Target, the tRNA threonylcarbamoyladenosine biosynthesis protein TsaE from Alphaproteobacteria: MILKDEAATLAVGERLARQLRPGDVVTLAGDLGAGKTTLVRGMLHALGHDGEVPSPSFAIVQPYEDLAPPVWHADLYRLEDRSELAELGLDSTGDGVLVVEWPERAGEGAWPEALRLTLEITGPKRRRLTAGVPAAWEGRWPPR

Starting binder, an 87-residue minibinder: GRAARREVKRLLRQIRMALFNARHLRKHVGELSEEDREYLREQKEVVRELDREFNEIVREHPRLFRFRARIFGRRKRKFFEEVREIL

The predicted pose of the binder on its target:
């Protein structure tokens, strides 16, 4: 799907949020500046988060446990060792939604049931969004 | 009861994540931006609020959460130790 600008990226995030269920994992791949955090901001805003969505370089996980469903936003860009993931307990987020930027840092097969989104830069404001859709998402993708 | 146990689980998870982030920031203390440091200053207030919420629940259910209170307290102390080494 083609996203013409930042507003389109936010809107996809907002529509995706309406389809989320406890236990879902959504991964976001793409280069720096591709719009991954913008999409996450749209998701969190639609779930009722009014504040900033920080992306500090070395804080790996942000909990949003006051949302329904709860959301954990992990950005793995600066993750040095995959064994650190076990310390976070991300495999125990089944009562909410896990959203992971830079999922390749966790290794192949880390989240085999995830909705796997990729954002590709195709112009100054333009992006292409593609998806690896797991069985659980076949009735939910693409989000209306 | 069930609501209190849910809230304690949430609070323990949040303090664990705060501690993890603080440790990761400390490992990279020479590379931190002002945004990273500002995030950590905000996290100090987040952890203080988690502590207030946790203590309120424990006060109302002192026997139910005795072991979990020790875990929470340890994580809180370690979090502020990391903060002192960064800020």
């Amino acid at each position: 799907m083609i996203l013409k600008d930042e507003a389109a990226t936010l809107a996809v995030g907002e529509r995706l949020a309406r389809q989320l269920r406890p236990g879902d994992v959504v991964t976001l791949a793409g280069d720096l500046g591709a719009g991954k955090t913008t999409l996450v901001r749209g998701m969190l805003h639609a779930l009722g988060h009014d504040g900033e969505v920080p992306s500090p370089s070395f804080a790996i996980v942000q909990p949003y446990e006051d949302l329904a469903p709860p959301v954990w936003h992990a950005d793995l860009y600066r993750l040095e060792d995959r064994s650190e993931l076990a310390e976070l307990g991300l495999d125990s987020t089944g009562d909410g939604v896990l959203v992971v930027e830079w999922p390749e840092r966790a290794g192949e097969g880390a989240w085999p049931e995830a909705l796997r989104l990729t954002l590709e830069i195709t112009g100054p404001k333009r992006r292409r969004l593609t998806a690896g859709v797991p069985a659980a998402w076949e009735g939910r993708w693409p989000p209306r | 009861g069930r609501a209190a146990r849910r809230e304690v689980k949430r609070l323990l998870r949040q303090i664990r994540m705060a501690l993890f982030n603080a440790r990761h920031l400390r490992k990279h203390v020479g590379e931190l931006s002002e945004e990273d440091r500002e995030y950590l200053r905000e996290q100090k207030e987040v952890v203080r609020e988690l502590d207030r919420e946790f203590n309120e629940i424990v006060r109302e259910h002192p026997r139910l959460f005795r072991f979990r209170a020790r875990i929470f307290g340890r994580r809180k102390r370690k979090f502020f130790e990391e903060v002192r080494e960064i800020l």

All structures and outcomes here reflect how a structure prediction model saw the interface, and none was measured in a lab.

## Variant 1

R16V, L32Y and Y39L together ranked far below the starting design, and the model could not place the binder reliably. Originally, R16 on the binder's first helix had grazed target E87, L88 and G89, loop residue L32 had rested on target F58, and Y39 on the second helix had covered target P56, A59 and Q62. Leucine may have been too short to replace that tyrosine, though any of the mutations could have been responsible.

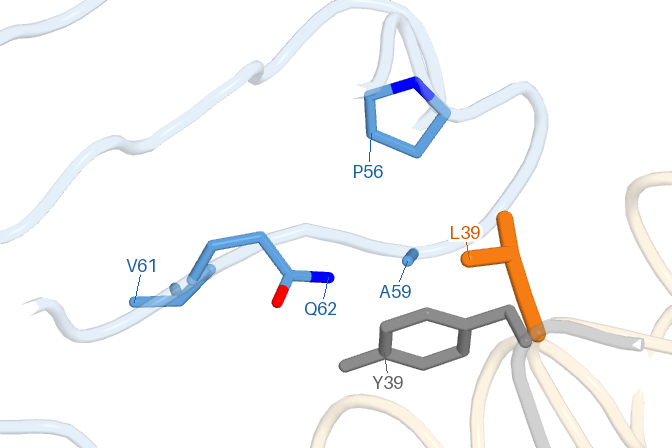
Y39L near target P56, A59 and Q62, with the old side chain gray, the new one orange and target residues blue. The close-ups each come from a single predicted structure, whose polar contacts are dashed; the discussion ignores those that don't recur across predictions.

## Variant 2

N21H with F67E gave a large predicted loss and no dependable pose. N21, on the first helix, had hydrogen-bonded to the backbone of target I60 and V61, a geometry that a bulkier histidine might not reproduce. F67, on the third helix, had no consistent target contact, so any harm from a charge there was probably indirect, perhaps through the binder's fold.

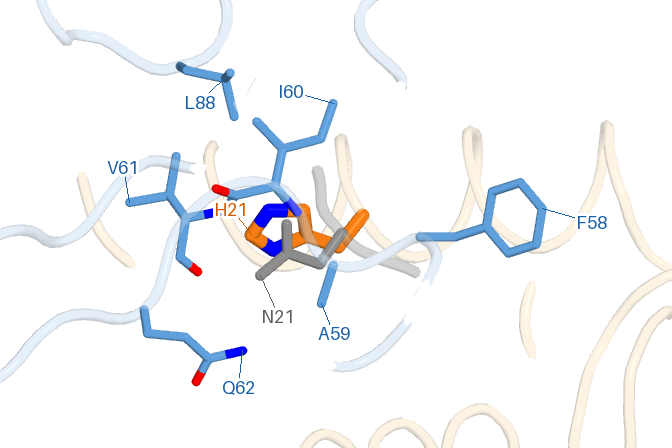
N21H beside target A59, I60 and V61.

## Variant 3

With R16V, M17L and N21L, computed binding went down sharply, leaving the binder's position uncertain. M17 had lain against a hydrophobic patch of target V61, P63 and W72, which branched leucine might fit differently. At position 21, a leucine side chain could not supply asparagine's hydrogen bonds.

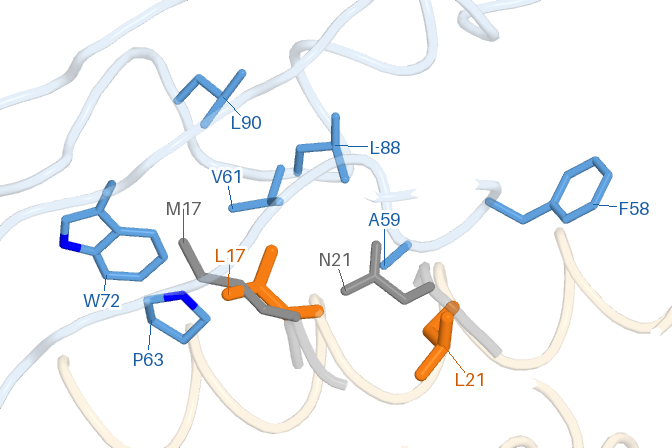
M17L and N21L near target A59, V61, P63 and W72.

## Variant 4

The pair R10W and L25N was far inferior by the score and yielded no trustworthy complex. On the first helix, R10 had leaned on target E65 and L25 on target F58. The mutations removed a positive charge beside an acid and put a polar amide beside an aromatic ring, both plausible costs.

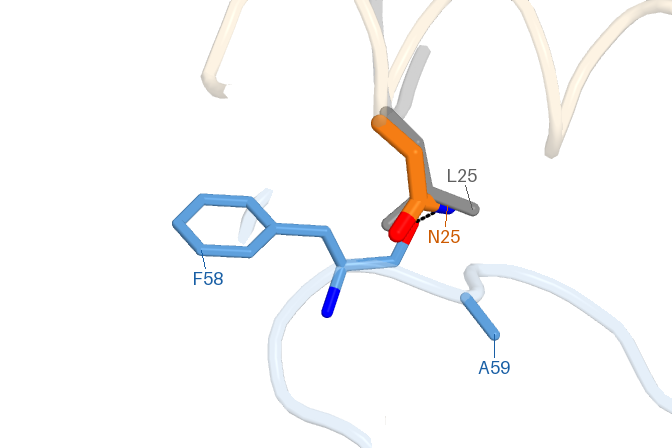
L25N next to target F58 and A59.

## Variant 5

Q14N and L32I ranked worse than the starting design. On the first helix, Q14 had packed against target P63 and E65, whereas the shorter asparagine hydrogen-bonded to E65 and no longer reached P63. I32 still touched target F58, and binder R10 gained a salt bridge to E65. The new polar contacts apparently did not make up for the altered packing.

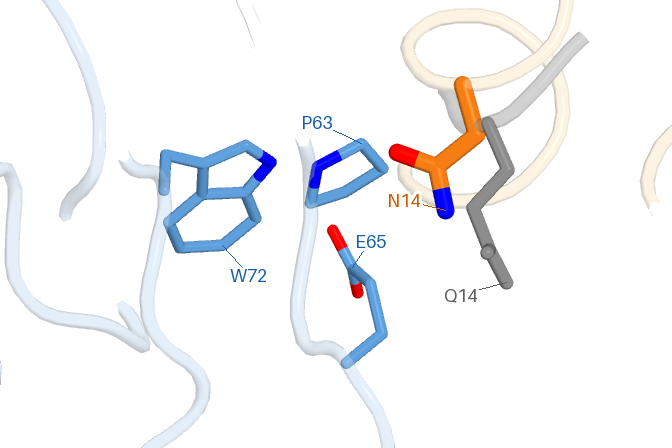
Q14N with target P63, E65 and W72.

## Variant 6

Combining M17I, F20L and H24N brought a predicted loss. All three first-helix positions covered less of the target afterward. I17 lost W72, and L20 kept E87 and L88 but gave up I60 and E84. H24 had packed on target F58, I60 and R78 and bonded to the backbone of F58 and R78, while asparagine retained only the F58 bond and I60 packing. Binder R16 settled against E87, but the thinner coverage probably mattered more.

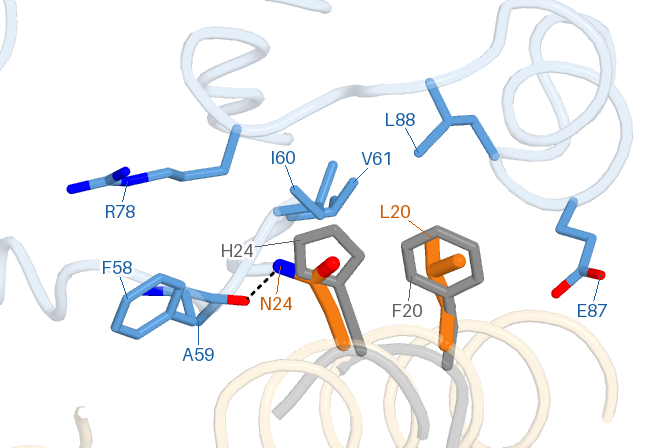
H24N and F20L among target F58, I60, R78, E87 and L88.

## Variant 7

R10Q, F20L and L32N ranked much lower, with no convincing placement of the binder. F20L had already shown reduced reach across the target in variant 6. Here it came with a lost charge near target E65 and a polar replacement for the leucine on target F58, so several contacts may have weakened at once.

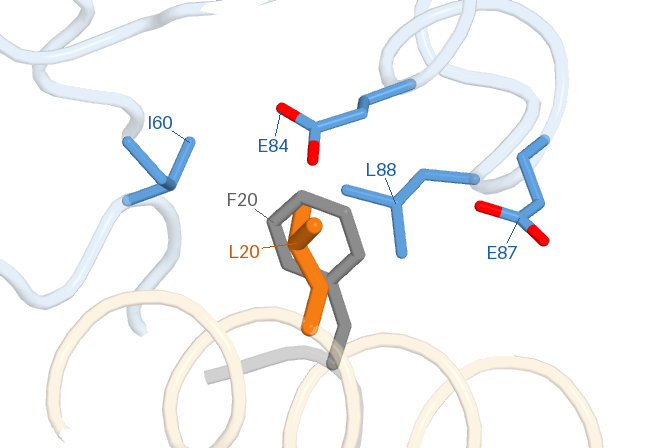
F20L facing target I60, E84, E87 and L88.

## Variant 8

R16M, H24F and L25M produced a large predicted gain, making this the best design so far. M16 packed on target E87 and L88, which arginine had only brushed. F24 gave up histidine's backbone hydrogen bonds but still lay against target F58, I60 and R78, and M25 reached A59 as well as F58. On the binder's second helix, E35 picked up packing with target P56, and D36 with F58.

A likely reading is that a nonpolar ring and a long, flexible methionine suited the hydrophobic loop around F58, although no mutation was tested alone.

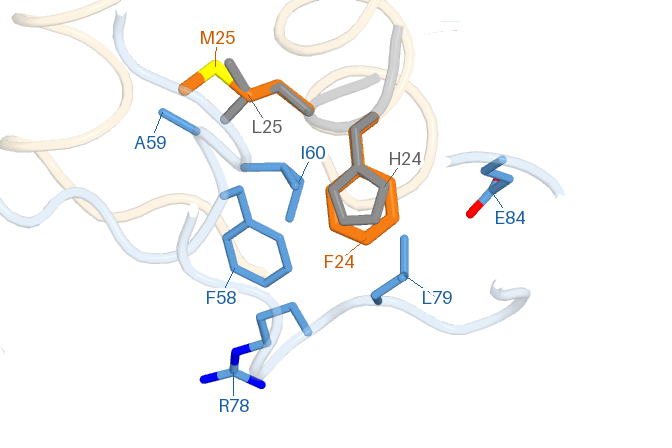
H24F and L25M around target F58, A59, I60 and R78.

## Variant 9

Adding N21H, K27R and E31V to variant 8 sent computed binding far down, and no reliable pose emerged. Histidine again displaced the asparagine that bonded to the target backbone. Further along the first helix, K27 had formed a salt bridge with target E80, and E31 had touched F58. The recurrence of N21H made it a suspect without proving the case.

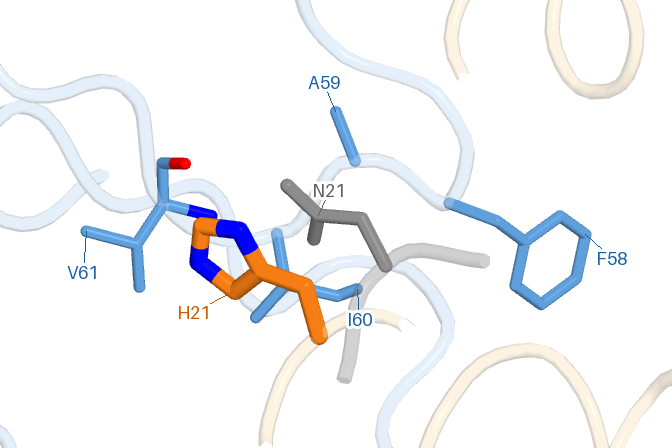
N21H alongside target F58, A59, I60 and V61.

## Variant 10

R10K and M16R, also made on variant 8, ranked higher, and this became the best design so far. K10 only skimmed target E65, where arginine had packed. The restored R16 exchanged methionine's packing for hydrogen bonds to the backbone of target A86 and E87, in a short helix. Arginine suits exposed backbone carbonyls, which may explain the gain, though K10 could have contributed. The result also showed that M16 was not needed to keep the earlier improvement.

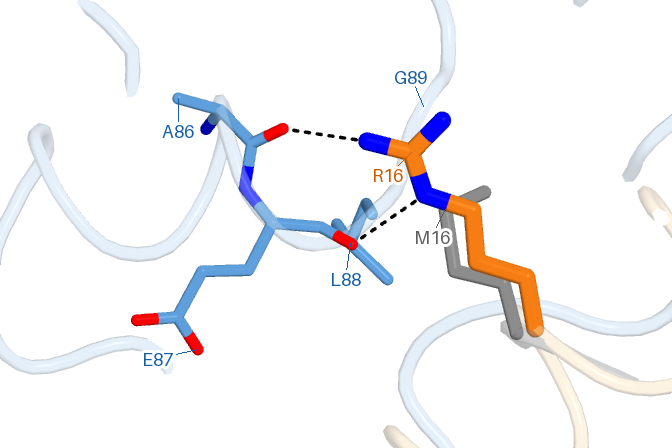
M16R near target A86, E87 and L88.

## Variant 11

K10F, F20E and K27D were far inferior to variant 10 by the score, and the binder found no well-defined position. K10 had made little contact, but F20 had sat among target I60, E84, E87 and L88, and K27 had paired with target E80 and E84. Both new acids would have faced acidic residues, making repulsion a reasonable explanation.

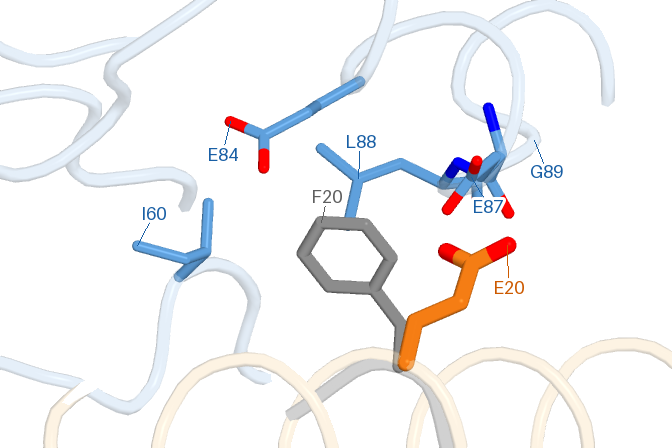
F20E near target I60, E84, E87 and L88, with the variant laid onto the earlier design's pose.

## Variant 12

For R13W, M25I and E31I, the result was a large predicted loss without a credible pose. R13, on the first helix, had formed salt bridges with target E65 and D95, packed on W72 and bonded to the S92 backbone. Tryptophan could not replace those charge pairs. The two β-branched isoleucines may also have fitted poorly against target F58.

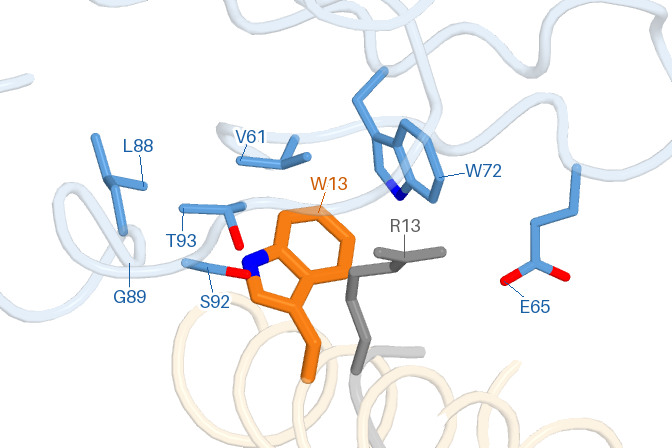
R13W among target E65, W72 and S92.

## Variant 13

R13T with K27R ranked far worse than the best design so far. T13 still touched target W72 but lost the salt bridges to E65 and D95 and the bond to S92. R27 kept the salt bridge with target E84 and lost the one with E80. Position 13 underwent the greater chemical change, suggesting that its length and charge mattered.

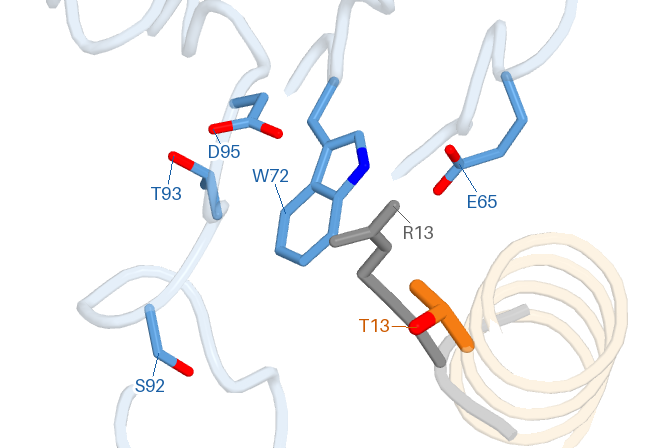
R13T with target E65, W72, S92 and D95.

## Variant 14

Computed binding fell steeply with M17L, D36Y and Y39W, and the model settled on no clear pose. D36 had hydrogen-bonded to the backbone of target S57 and F58, while Y39 had packed against P54, P56, A59 and Q62. Larger rings at both sites may have crowded that loop, and leucine again altered the side chain facing target W72.

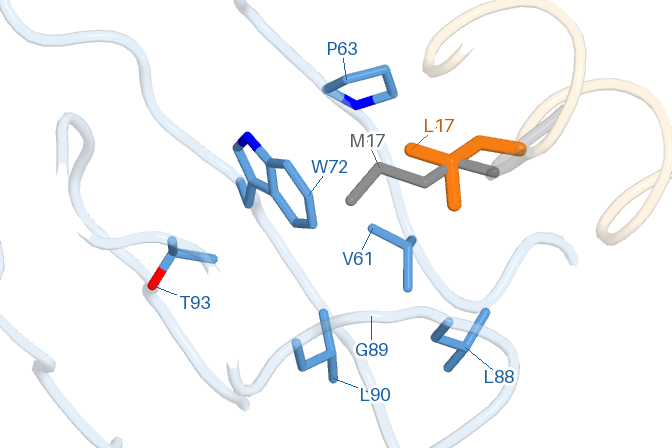
M17L against target V61, P63 and W72.

## Variant 15

Q14L, M25Y and E35Q ranked much lower. L14 added target P63 to its E65 contact, Y25 met F58 and A59 as methionine had, and Q35 let go of P56. Elsewhere, binder R13 lost its salt bridge to target D95, and binder D36 lost its bonds to the S57 and F58 backbone. These indirect losses suggested that the binder sat less well overall.

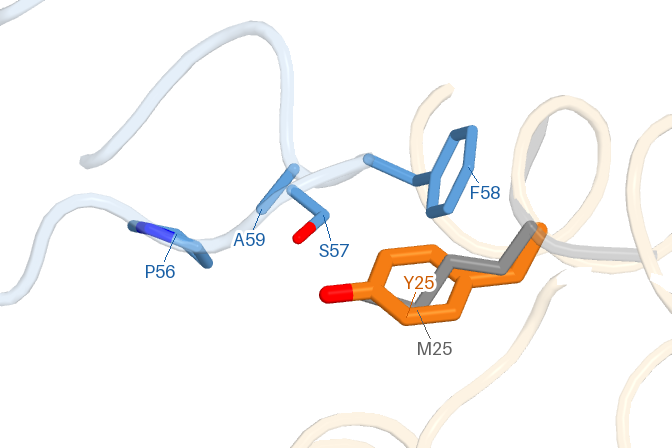
M25Y beside target F58 and A59.

## Variant 16

M17F together with F24H was inferior by the score. F17 kept methionine's partners and also reached target L88 and L90, while H24 regained its backbone bonds to target F58 and R78. Binder H28 bonded to target E80, and binder R16 traded its bond to E87 for bonds to L88 and S92, but K27 lost its E80 salt bridge. The contacts did not readily explain the loss, although it was consistent with a preference for phenylalanine at 24.

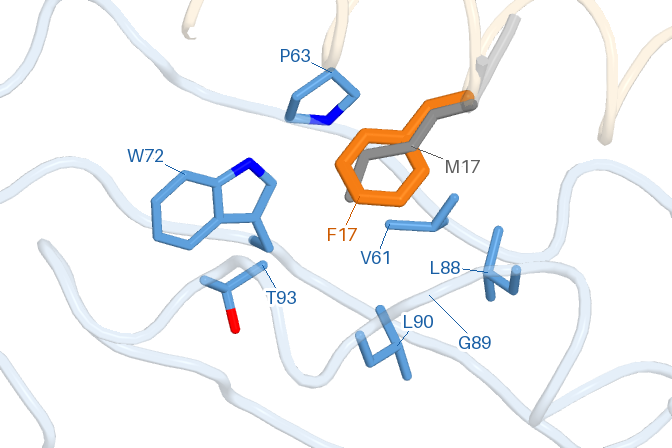
M17F with target V61, P63, W72, L88 and L90.

## Variant 17

A large predicted loss followed K10N, R16N and E35L. N10 no longer held any contact, N16 kept the backbone bond to target E87 but not A86, and L35 still packed on target P56. Binder R13 also lost its salt bridge to target E65, and Y39 its contact with P54. Removing two positive charges near an acidic surface may have contributed.

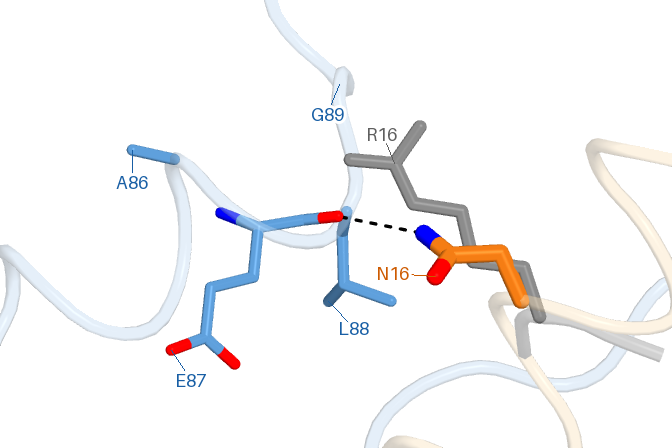
R16N next to target A86 and E87.

## Variant 18

K27V, E35W and D36S ranked far lower and left the pose unresolved. Valine could not pair with target E80 and E84 as lysine had. Tryptophan added bulk where E35 had met target P56, and serine may have been too short to preserve D36's bonds to the S57 and F58 backbone.

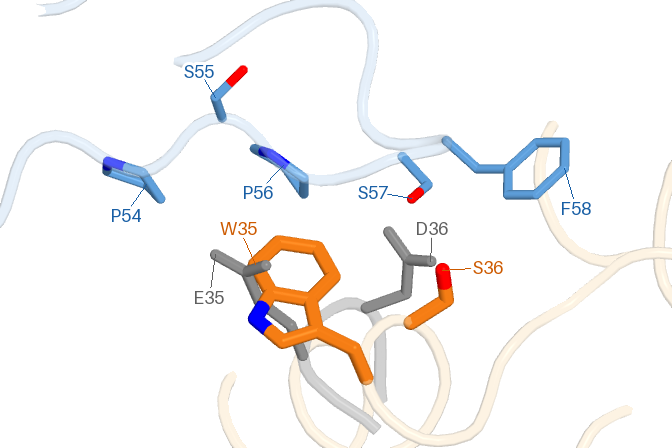
E35W and D36S along target P56, S57 and F58.

## Variant 19

With Q14R and Y39F, computed binding went down a long way. R14 gained a salt bridge to target E65, while F39 kept P56, A59 and Q62 but lost P54. The visible changes were small for such a drop. The tyrosine hydroxyl may have mattered, or R14 may have competed with binder R13 for E65.

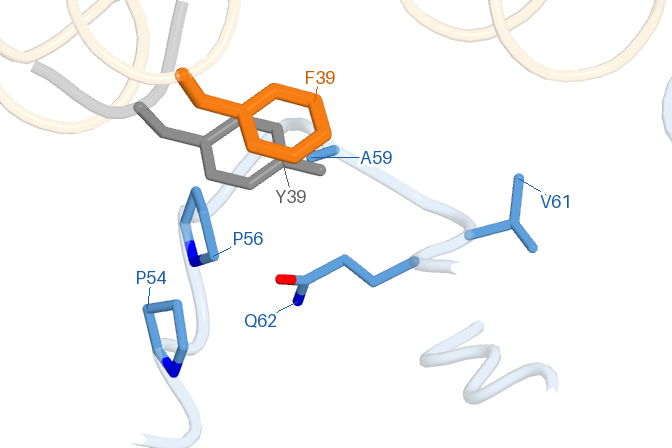
Y39F near target P54, P56, A59 and Q62.

## The best design and what the target favors

Variant 10 was the best overall. It differed from the start by R10K, H24F and L25M, ranked far higher and had a confidently predicted interface.

Final sequence: GRAARREVKKLLRQIRMALFNARFMRKHVGELSEEDREYLREQKEVVRELDREFNEIVREHPRLFRFRARIFGRRKRKFFEEVREIL

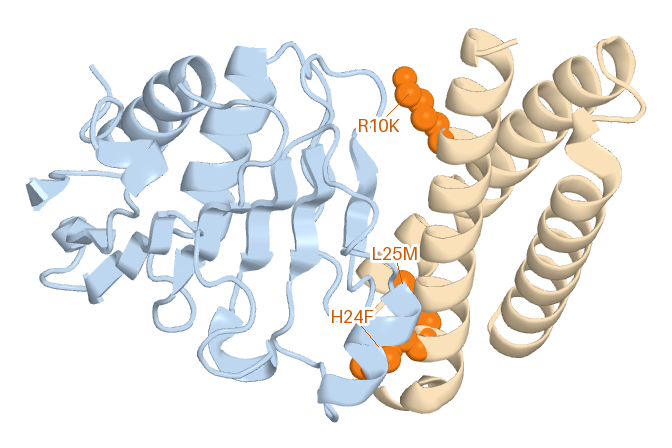
The final complex, with the target pale blue, the binder pale orange and side chains that differ from the start as orange spheres.

Because mutations always came in groups, preferences at single positions remain inferences. The predictions favored a hydrophobic core along the binder's first helix: flexible M17 on target V61, P63 and W72, aromatic F20 between I60 and L88, and F24 and M25 against the F58 loop. Binder H28, E31 and L32 also surrounded F58, while E35 and Y39 covered P56.

Around that core, the predictions favored long, positive side chains, with R13 reaching target E65 and D95, K27 reaching E80 and E84, and R16 bonding to the backbone of A86 and E87. Compact polar residues suited the exposed target backbone, with N21 at I60 and V61, and D36 at S57 and F58.

The predictions argued against acids facing the target's glutamates, smaller side chains at binder positions 13, 20 and 24, and replacements for N21, D36 or Y39. Extra bulk or a new salt bridge did not ensure a predicted gain, so the safer choices were those that preserved the existing contacts across the whole interface.